# An antibody Fv against spore coat protein Z

The target is spore coat protein Z from Psychrobacillus insolitus.

Target sequence: MNAMKNSICEALHELKIFQDILTDYPNKYFGNLLSKIIDINTIPFSLITMSGGHMSQFDMEEDFETSYFRIESVDRTKGHVVISLLRPLDLEGNITNSRGHLFRLEKTDKIKTIDVSLISAVQPLTIELLKRNIIIEPKW

Starting Fv, with VH and VL each numbered sequentially: VH: QVQLKESGPGLVAPSQSLSITCTVSGFSLTNPTMNWIRQPPGKGLEWLGMISSRGTTSYNSALKSRLSITKDNSKSQVFLKMNSLQTDDTARYYCARPDEDLYNDDYLHYWGQGTLVTVSA VL: DIQMTQTTSSLSASLGDRVTISCRASHDIGDYGNWYQQKPDGTLKLLIYYVKVLASGVPSRFSGSGSGTDYSLTISNLEQEDVATYFCQQRKRYSWTFGGGTKLEIK

Backbone model:
């Protein structure tokens, strides 16, 4: 338990560092235009619980369920990870919790704190799931 | 220190409306989700509904048509209104909120002491 | 809605005993179960969230377990202050629901 908890905390910490590197990439010459076109500051991930399933979180305010998260912080002293929920959408823009219908993930301001002792594995996902929109909109 | 205190009418006649106030201190209502729960005498707990920091509400589906939750951030008060009371609405009514350290609204860490409301002719 | 059933409404045990309180959900609630303690004066507090995580300030003699539809709260080394009614609660989806409660007494 302690060895697995330390390993999971380390993995989450490394994920946060890698995500922060994406945010800090020297991209100042593209400025606000690039940030409005794509969001490259998020590495989506899933969590596997100690019972072996995908961790799922539910937001009561917007009434959606998701297994896809963004890391916000790791508190190694308390053994907590702070995550934000990513809204899972199909091609029609409807909520889907089927991996086969998942088209894109949408950032939200919904925060959860998870005790790391509940986590057996961290599963990073492709950043392409956050980029599946029209990058350049035609102005008619 | 986080404190919650419910105040209500005590005795209400059937078919009337119930109004209960939860007065809070030690925190700003702009931050947490606030919840209402009741307990009929000798029975278990029943979640009634909640109001988010932004003022969005969600209600127990069985009671939704009779419930209204509002708040006044400047007065540090959350309000529960329930219409068309019947005798089986007799219960102790509680307000509750999640822990501030665990940015979650999924469980209820701080509770008021509850206020008894009796619905009787 | 998801129903939570605590078939044991009352339980008597001796100081120092190990007791287990059971709760069954009508549907799979996964990791989304909580436990609350209600003291005889009506005061409520959170004991356990996410099935097995102790809330802040809760003694380590309390533990939770379960998966799917079957959940339990275990109290090791029972103390006088543990005289209370214990409620399970689901927080998965829809309206949140509580079990009927299990009253624990010291004999």

All structures and effects on binding described here are computed estimates, untested by experiment.

## CDR-H3 and the VL loops

The first mutant combines VH p.Tyr103Ser with VL p.Tyr50Leu and p.Lys52Tyr. According to the prediction, it holds the target less well than the starting design. Originally, VH Tyr103 in CDR-H3 rests against target Ile111, while VL Tyr50 in CDR-L2 hydrogen-bonds to target Gln57 and covers Leu118. VL Lys52 has no consistent partner. The mutant cannot be placed reliably on the target. Removing both aromatic rings may cost contact surface, but the three effects cannot be separated, and none of the mutations is kept.

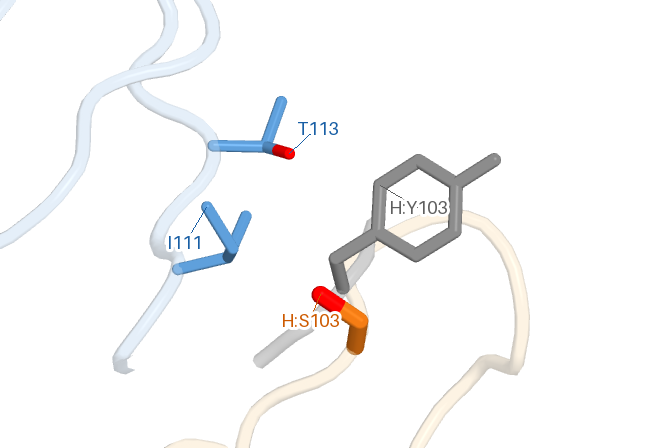
VH p.Tyr103Ser near target Ile111 and Thr113, overlaid on the earlier pose, with the old side chain gray, the new one orange and target residues blue. In every panel, a dashed line is a polar contact in that particular model; the text follows the consensus of the predictions, so the two can differ.

Next comes VL p.Arg91Ser in CDR-L3, whose modeled binding is weaker than that of the starting design. Arg91 only grazes target Phe58, yet with serine the model finds no dependable binding arrangement. So slight a contact does not explain the loss; perhaps the long side chain supports the surrounding loops. Arginine stays.

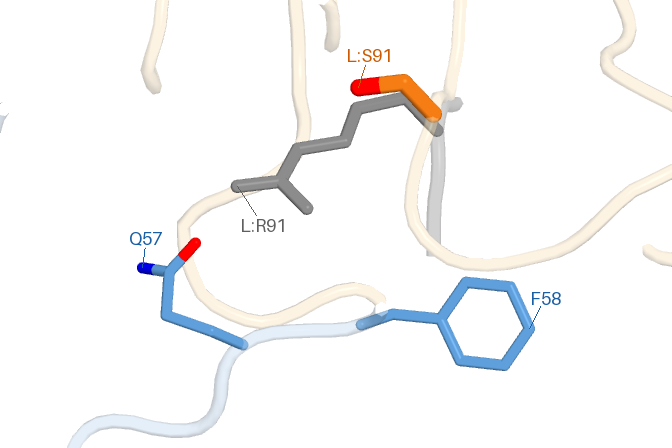
VL p.Arg91Ser, overlaid on the earlier pose, near target Gln57 and Phe58.

For VH p.Asn104Trp, affinity is estimated to be lower than that of the starting design. Asn104 in CDR-H3 hydrogen-bonds to the backbone of target Thr113, on a strand. A small amide suits exposed backbone, whereas a bulky indole may be unable to reach the same geometry. The mutant's position on the target is uncertain, and it is set aside.

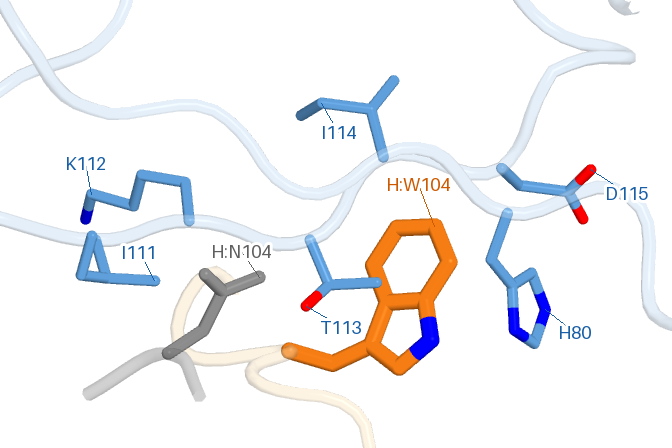
VH p.Asn104Trp beside target His80 and the stretch from Ile111 to Asp115.

VL p.Tyr32Phe, in CDR-L1, is predicted to loosen the hold on the target relative to the starting design. Tyr32 lies against target Ser56 and hydrogen-bonds to its backbone. Phenylalanine keeps the ring and lacks only the hydroxyl, yet it gives no reliable model of the complex. This suggests that the polar group matters, and tyrosine is retained.

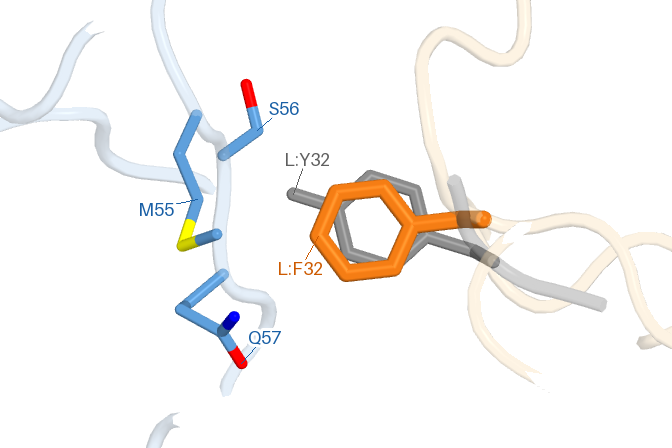
VL p.Tyr32Phe with target Met55, Ser56 and Gln57.

The following mutant carries VH p.Ser58Asn, p.Leu102Tyr and p.Asp105Glu, and its computed binding is weaker than that of the starting design. Beforehand, VH Ser58 brushes target Met60, VH Leu102 has no regular contact, and VH Asp105 forms a salt bridge with target Lys112. Glutamate preserves the charge but moves it outward, and the other two mutations add bulk. With no trustworthy pose to inspect, the cause remains open. The starting design is still the best design so far.

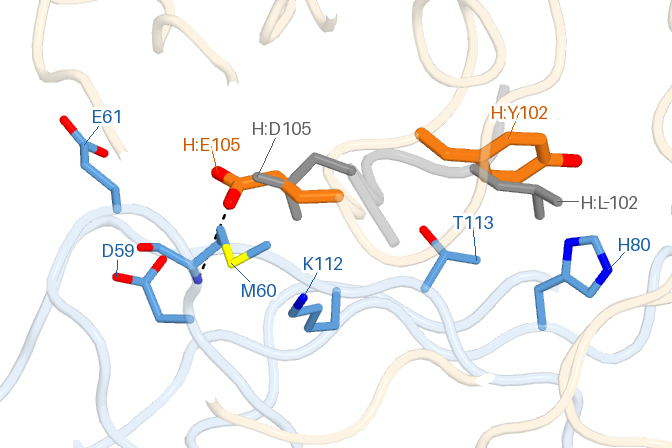
VH p.Leu102Tyr and p.Asp105Glu with nearby target residues, including Met60, His80, Lys112 and Thr113.

## CDR-H2 and the VL contacts around Leu118

The affinity of VH p.Thr56Lys is estimated to be higher than that of the starting design. Thr56 in CDR-H2 contacts only Glu61 of a target loop. Lysine reaches both Met60 and Glu61, and VH Ser58 now also settles against Met60. The long aliphatic stem of lysine plausibly suits the methionine, and its positive charge may suit this acidic loop, although no salt bridge is seen. This mutant becomes the best design so far.

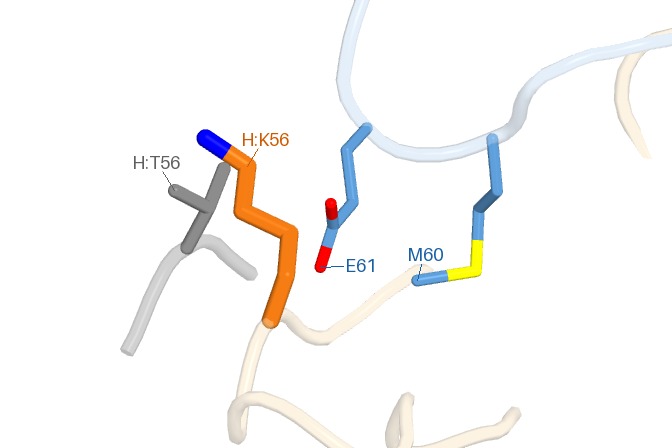
VH p.Thr56Lys beside target Met60 and Glu61.

Adding VL p.Asp31Ile, p.Val53Leu and p.Arg91Lys makes the binder better at holding the target, according to the prediction. In CDR-L1, the hydrogen bonds from Asp31 to target Thr49 and Ser51 give way to a nonpolar contact between Ile31 and Thr49. In CDR-L2, Leu53 keeps valine's contact with target Leu118 and extends to Asp115. Neither arginine nor lysine at VL 91 engages the target steadily, though lysine, unlike the earlier serine, remains long and basic.

Elsewhere, VH Lys56 gains a hydrogen bond to the backbone of target Met60, and VL Lys52 gains one to the backbone of target Ser117, while VH Ser58 loses its close fit with Met60. Better nonpolar contact may contribute, but the credit belongs to the set. All three mutations are carried forward.

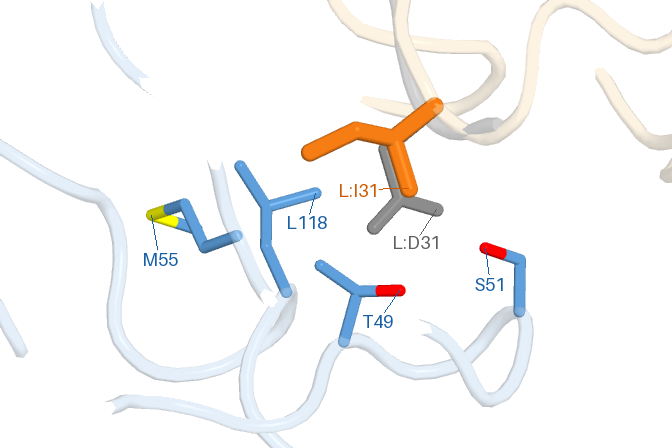
VL p.Asp31Ile near target Thr49, Ser51, Met55 and Leu118, with the old binder overlaid on the new pose.

When VH p.Lys56Thr is paired with VH p.Ser58Ala, modeled binding is much weaker than that of the best design so far. Thr56 still touches target Met60 and Glu61 but lacks the hydrogen bonds that lysine makes to their backbone. Ala58 sits closer against Met60 than serine does, and VH Arg54 gains a salt bridge with Glu61, while VL Lys52 loses its bond to target Ser117. The gains evidently do not compensate. The result agrees with the earlier benefit of lysine, although alanine may share the blame. Both mutations are dropped.

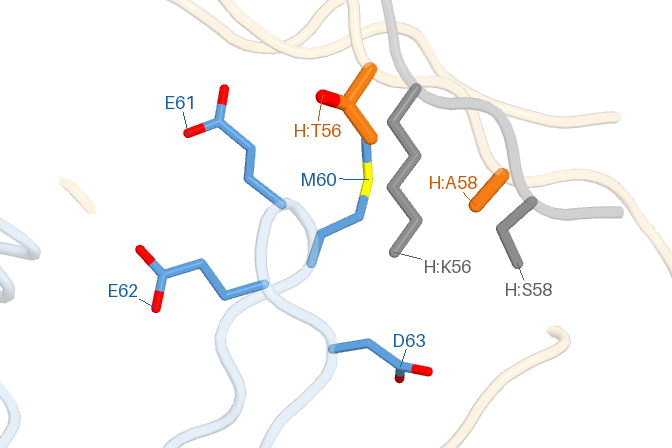
VH p.Lys56Thr and p.Ser58Ala along target Met60, Glu61, Glu62 and Asp63.

With VL p.Lys52Glu and p.Leu53Asp, estimated affinity is far below that of the best design so far. VL Lys52 normally bonds to the backbone of Ser117 in a target helix, and VL Leu53 lies against target Asp115 and Leu118. No convincing complex emerges for the mutant. A likely reading is that carboxylates are repelled by Asp115, offer little to Leu118 and cannot donate a hydrogen bond as lysine does. Neither mutation is kept.

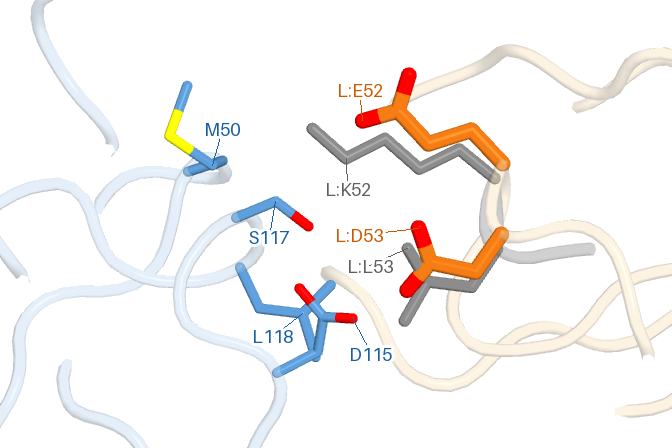
VL p.Lys52Glu and p.Leu53Asp, overlaid on the earlier pose, near target Met50, Asp115, Ser117 and Leu118.

## CDR-L1 and the surrounding loops

VL p.Gly30Asp is predicted to hold the target better than the best design so far. Gly30 makes only a glancing contact with target Ser51. Aspartate fits against target Thr49 and hydrogen-bonds both to it and to the backbone of Gly53. Hydroxyl and backbone amide groups are good donors for a carboxylate, which probably explains why an acid suits this site. The mutation is carried forward.

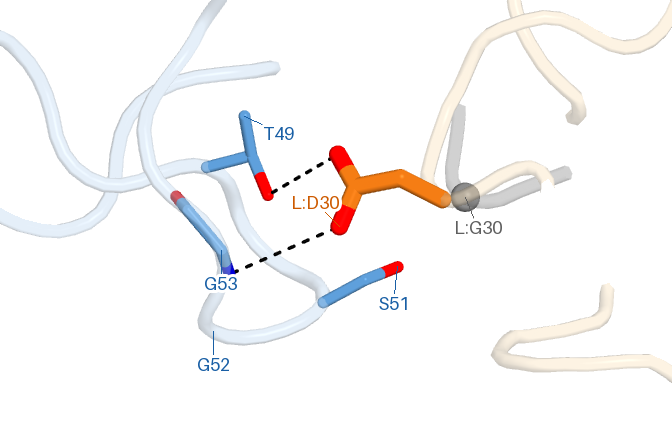
VL p.Gly30Asp with target Thr49, Ser51, Gly52 and Gly53.

The next mutant joins VH p.Ser53Gly and p.Asn104Tyr with VL p.Tyr32Gln, and its computed binding is much weaker than that of the best design so far. Gly53 in VH loses serine's hydrogen bonds to target Glu61. VH Tyr104 keeps the bond to the backbone of target Thr113, lies against that residue and adds a bond to the Asp115 backbone. VL Gln32 retains the bond to the backbone of target Ser56 and also bonds to its side chain.

Meanwhile, VL Tyr50 gains a hydrogen bond to target Gln57, but VL Asp30 loses its snug fit with Thr49 and its bond to Gly53. The losses at Glu61 and around VL Asp30 may outweigh the additions, so new hydrogen bonds alone are a poor guide. The set is discarded.

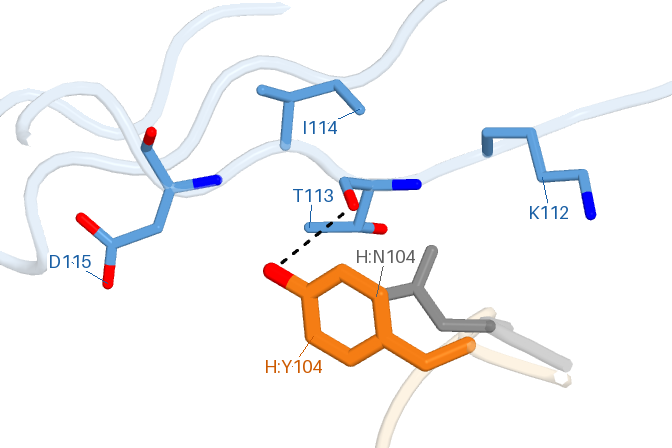
VH p.Asn104Tyr along target Lys112, Thr113, Ile114 and Asp115.

Combining VH p.Lys56Asn with VL p.Asp30Thr and p.Lys52Leu gives an estimated affinity far lower than that of the best design so far. VH Asn56 loses the bond to the backbone of target Met60 and scarcely reaches Glu61. VL Thr30 keeps none of aspartate's contacts with target Thr49 and Gly53. VL Leu52 only skims target Leu118, whereas lysine lies against Met50 and Ser117 and bonds to the latter's backbone. VH Arg54 also loses a backbone hydrogen bond to Glu61. Each mutation removes a link to the target backbone, so any could contribute, and none is kept.

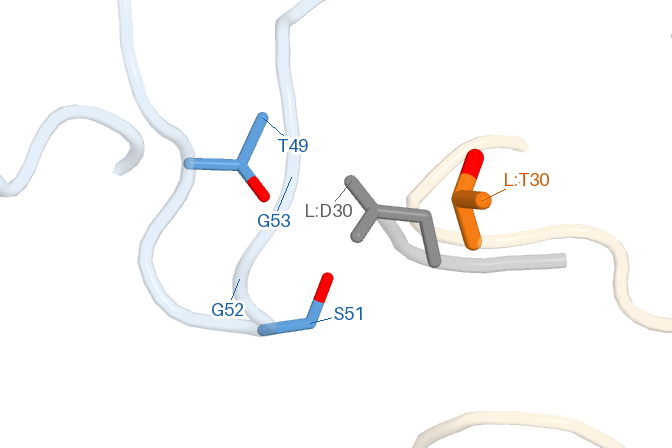
VL p.Asp30Thr near target Thr49, Ser51, Gly52 and Gly53.

## CDR-L3 and CDR-H3

According to the prediction, VL p.Arg93Gly leaves the binder about as good at holding the target as the best design so far. Arg93 has no persistent target contact in that design, and glycine only brushes target Phe58. Little appears to be lost or gained, and arginine stays.

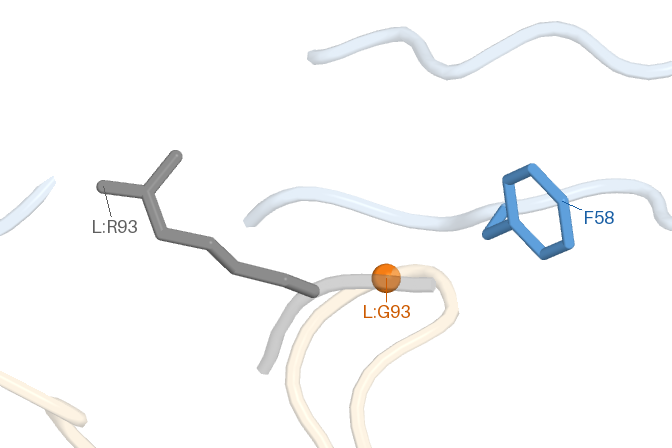
VL p.Arg93Gly beside target Phe58.

For VH p.Leu102Asp with p.Tyr103Gly, modeled binding is stronger than that of the best design so far. Leu102 has no stable contact, and Tyr103 by now only grazes target Ile111, Lys112 and Thr113. In the mutant, the backbone of Asp102 hydrogen-bonds to the backbone of Thr113, and the backbone of Gly103 bonds to Lys112. VH Lys56 also rests against target Met60. Smaller side chains and a flexible glycine may let CDR-H3 approach the target strand. However, serine at VH 103 belongs to an earlier, unfavorable set, and neither mutation is tested alone. Both are kept.

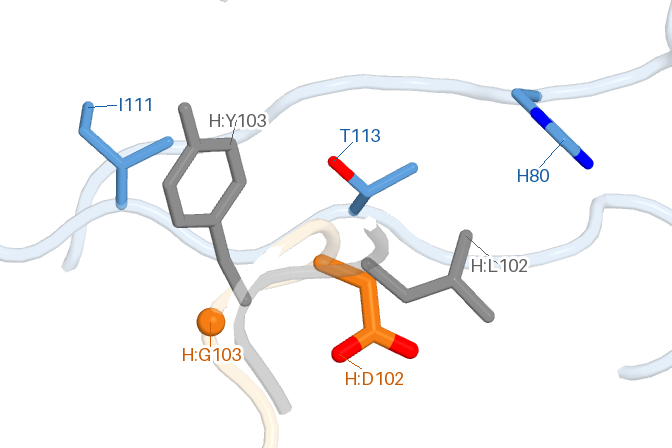
VH p.Leu102Asp and p.Tyr103Gly near target His80, Ile111 and Thr113.

## The interface as a whole

This last mutant is the best overall, with a confidently modeled interface and predicted binding far stronger than at the start. It carries VH p.Thr56Lys, p.Leu102Asp and p.Tyr103Gly, together with VL p.Gly30Asp, p.Asp31Ile, p.Val53Leu and p.Arg91Lys.

Final sequence: VH: QVQLKESGPGLVAPSQSLSITCTVSGFSLTNPTMNWIRQPPGKGLEWLGMISSRGKTSYNSALKSRLSITKDNSKSQVFLKMNSLQTDDTARYYCARPDEDDGNDDYLHYWGQGTLVTVSA VL: DIQMTQTTSSLSASLGDRVTISCRASHDIDIYGNWYQQKPDGTLKLLIYYVKLLASGVPSRFSGSGSGTDYSLTISNLEQEDVATYFCQQKKRYSWTFGGGTKLEIK

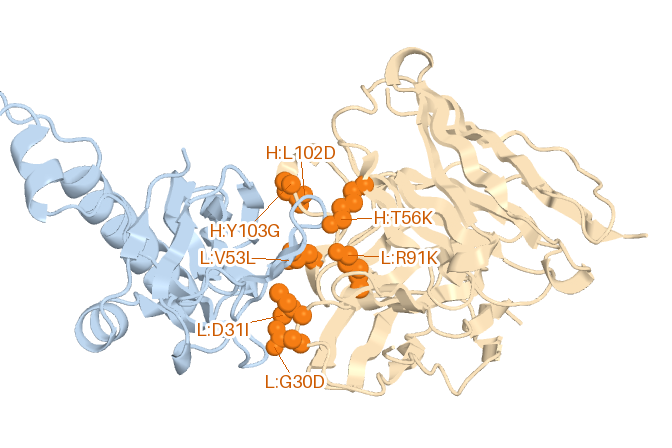
The final complex, with the target pale blue, the binder pale orange and side chains that differ from the start shown as orange spheres.

At the target's Met60–Glu61 loop, the predictions favor lysine at VH 56, alongside hydrogen-bonding serines at VH 52 and 53 and nonpolar contact from VH Met50. Along target Lys112 and Thr113, they favor a CDR-H3 that bonds through its backbone, with Asp102 and Gly103 followed by the small amide of Asn104.

In VL, they favor aspartate at 30 for target Thr49 and Gly53, and the tyrosine hydroxyl at 32 for Ser56. The patch around target Met50 and Leu118 is met by the nonpolar surfaces of VL Ile31, Tyr50, Val51 and Leu53, with Lys52 reaching the backbone of target Ser117. VL Tyr94 contacts target Phe58, Met60 and Asp63, but is never varied. VL Arg93 pairs with target Glu65 in the final model, although its earlier removal makes little predicted difference.

The predictions argue against shortening VH Lys56, placing tryptophan at VH 104, putting phenylalanine at VL 32 or serine at VL 91, and introducing a pair of acids at VL 52 and 53. Overall, they favor keeping hydrogen bonds to the target's backbone while fitting nonpolar surface against its methionines and Leu118.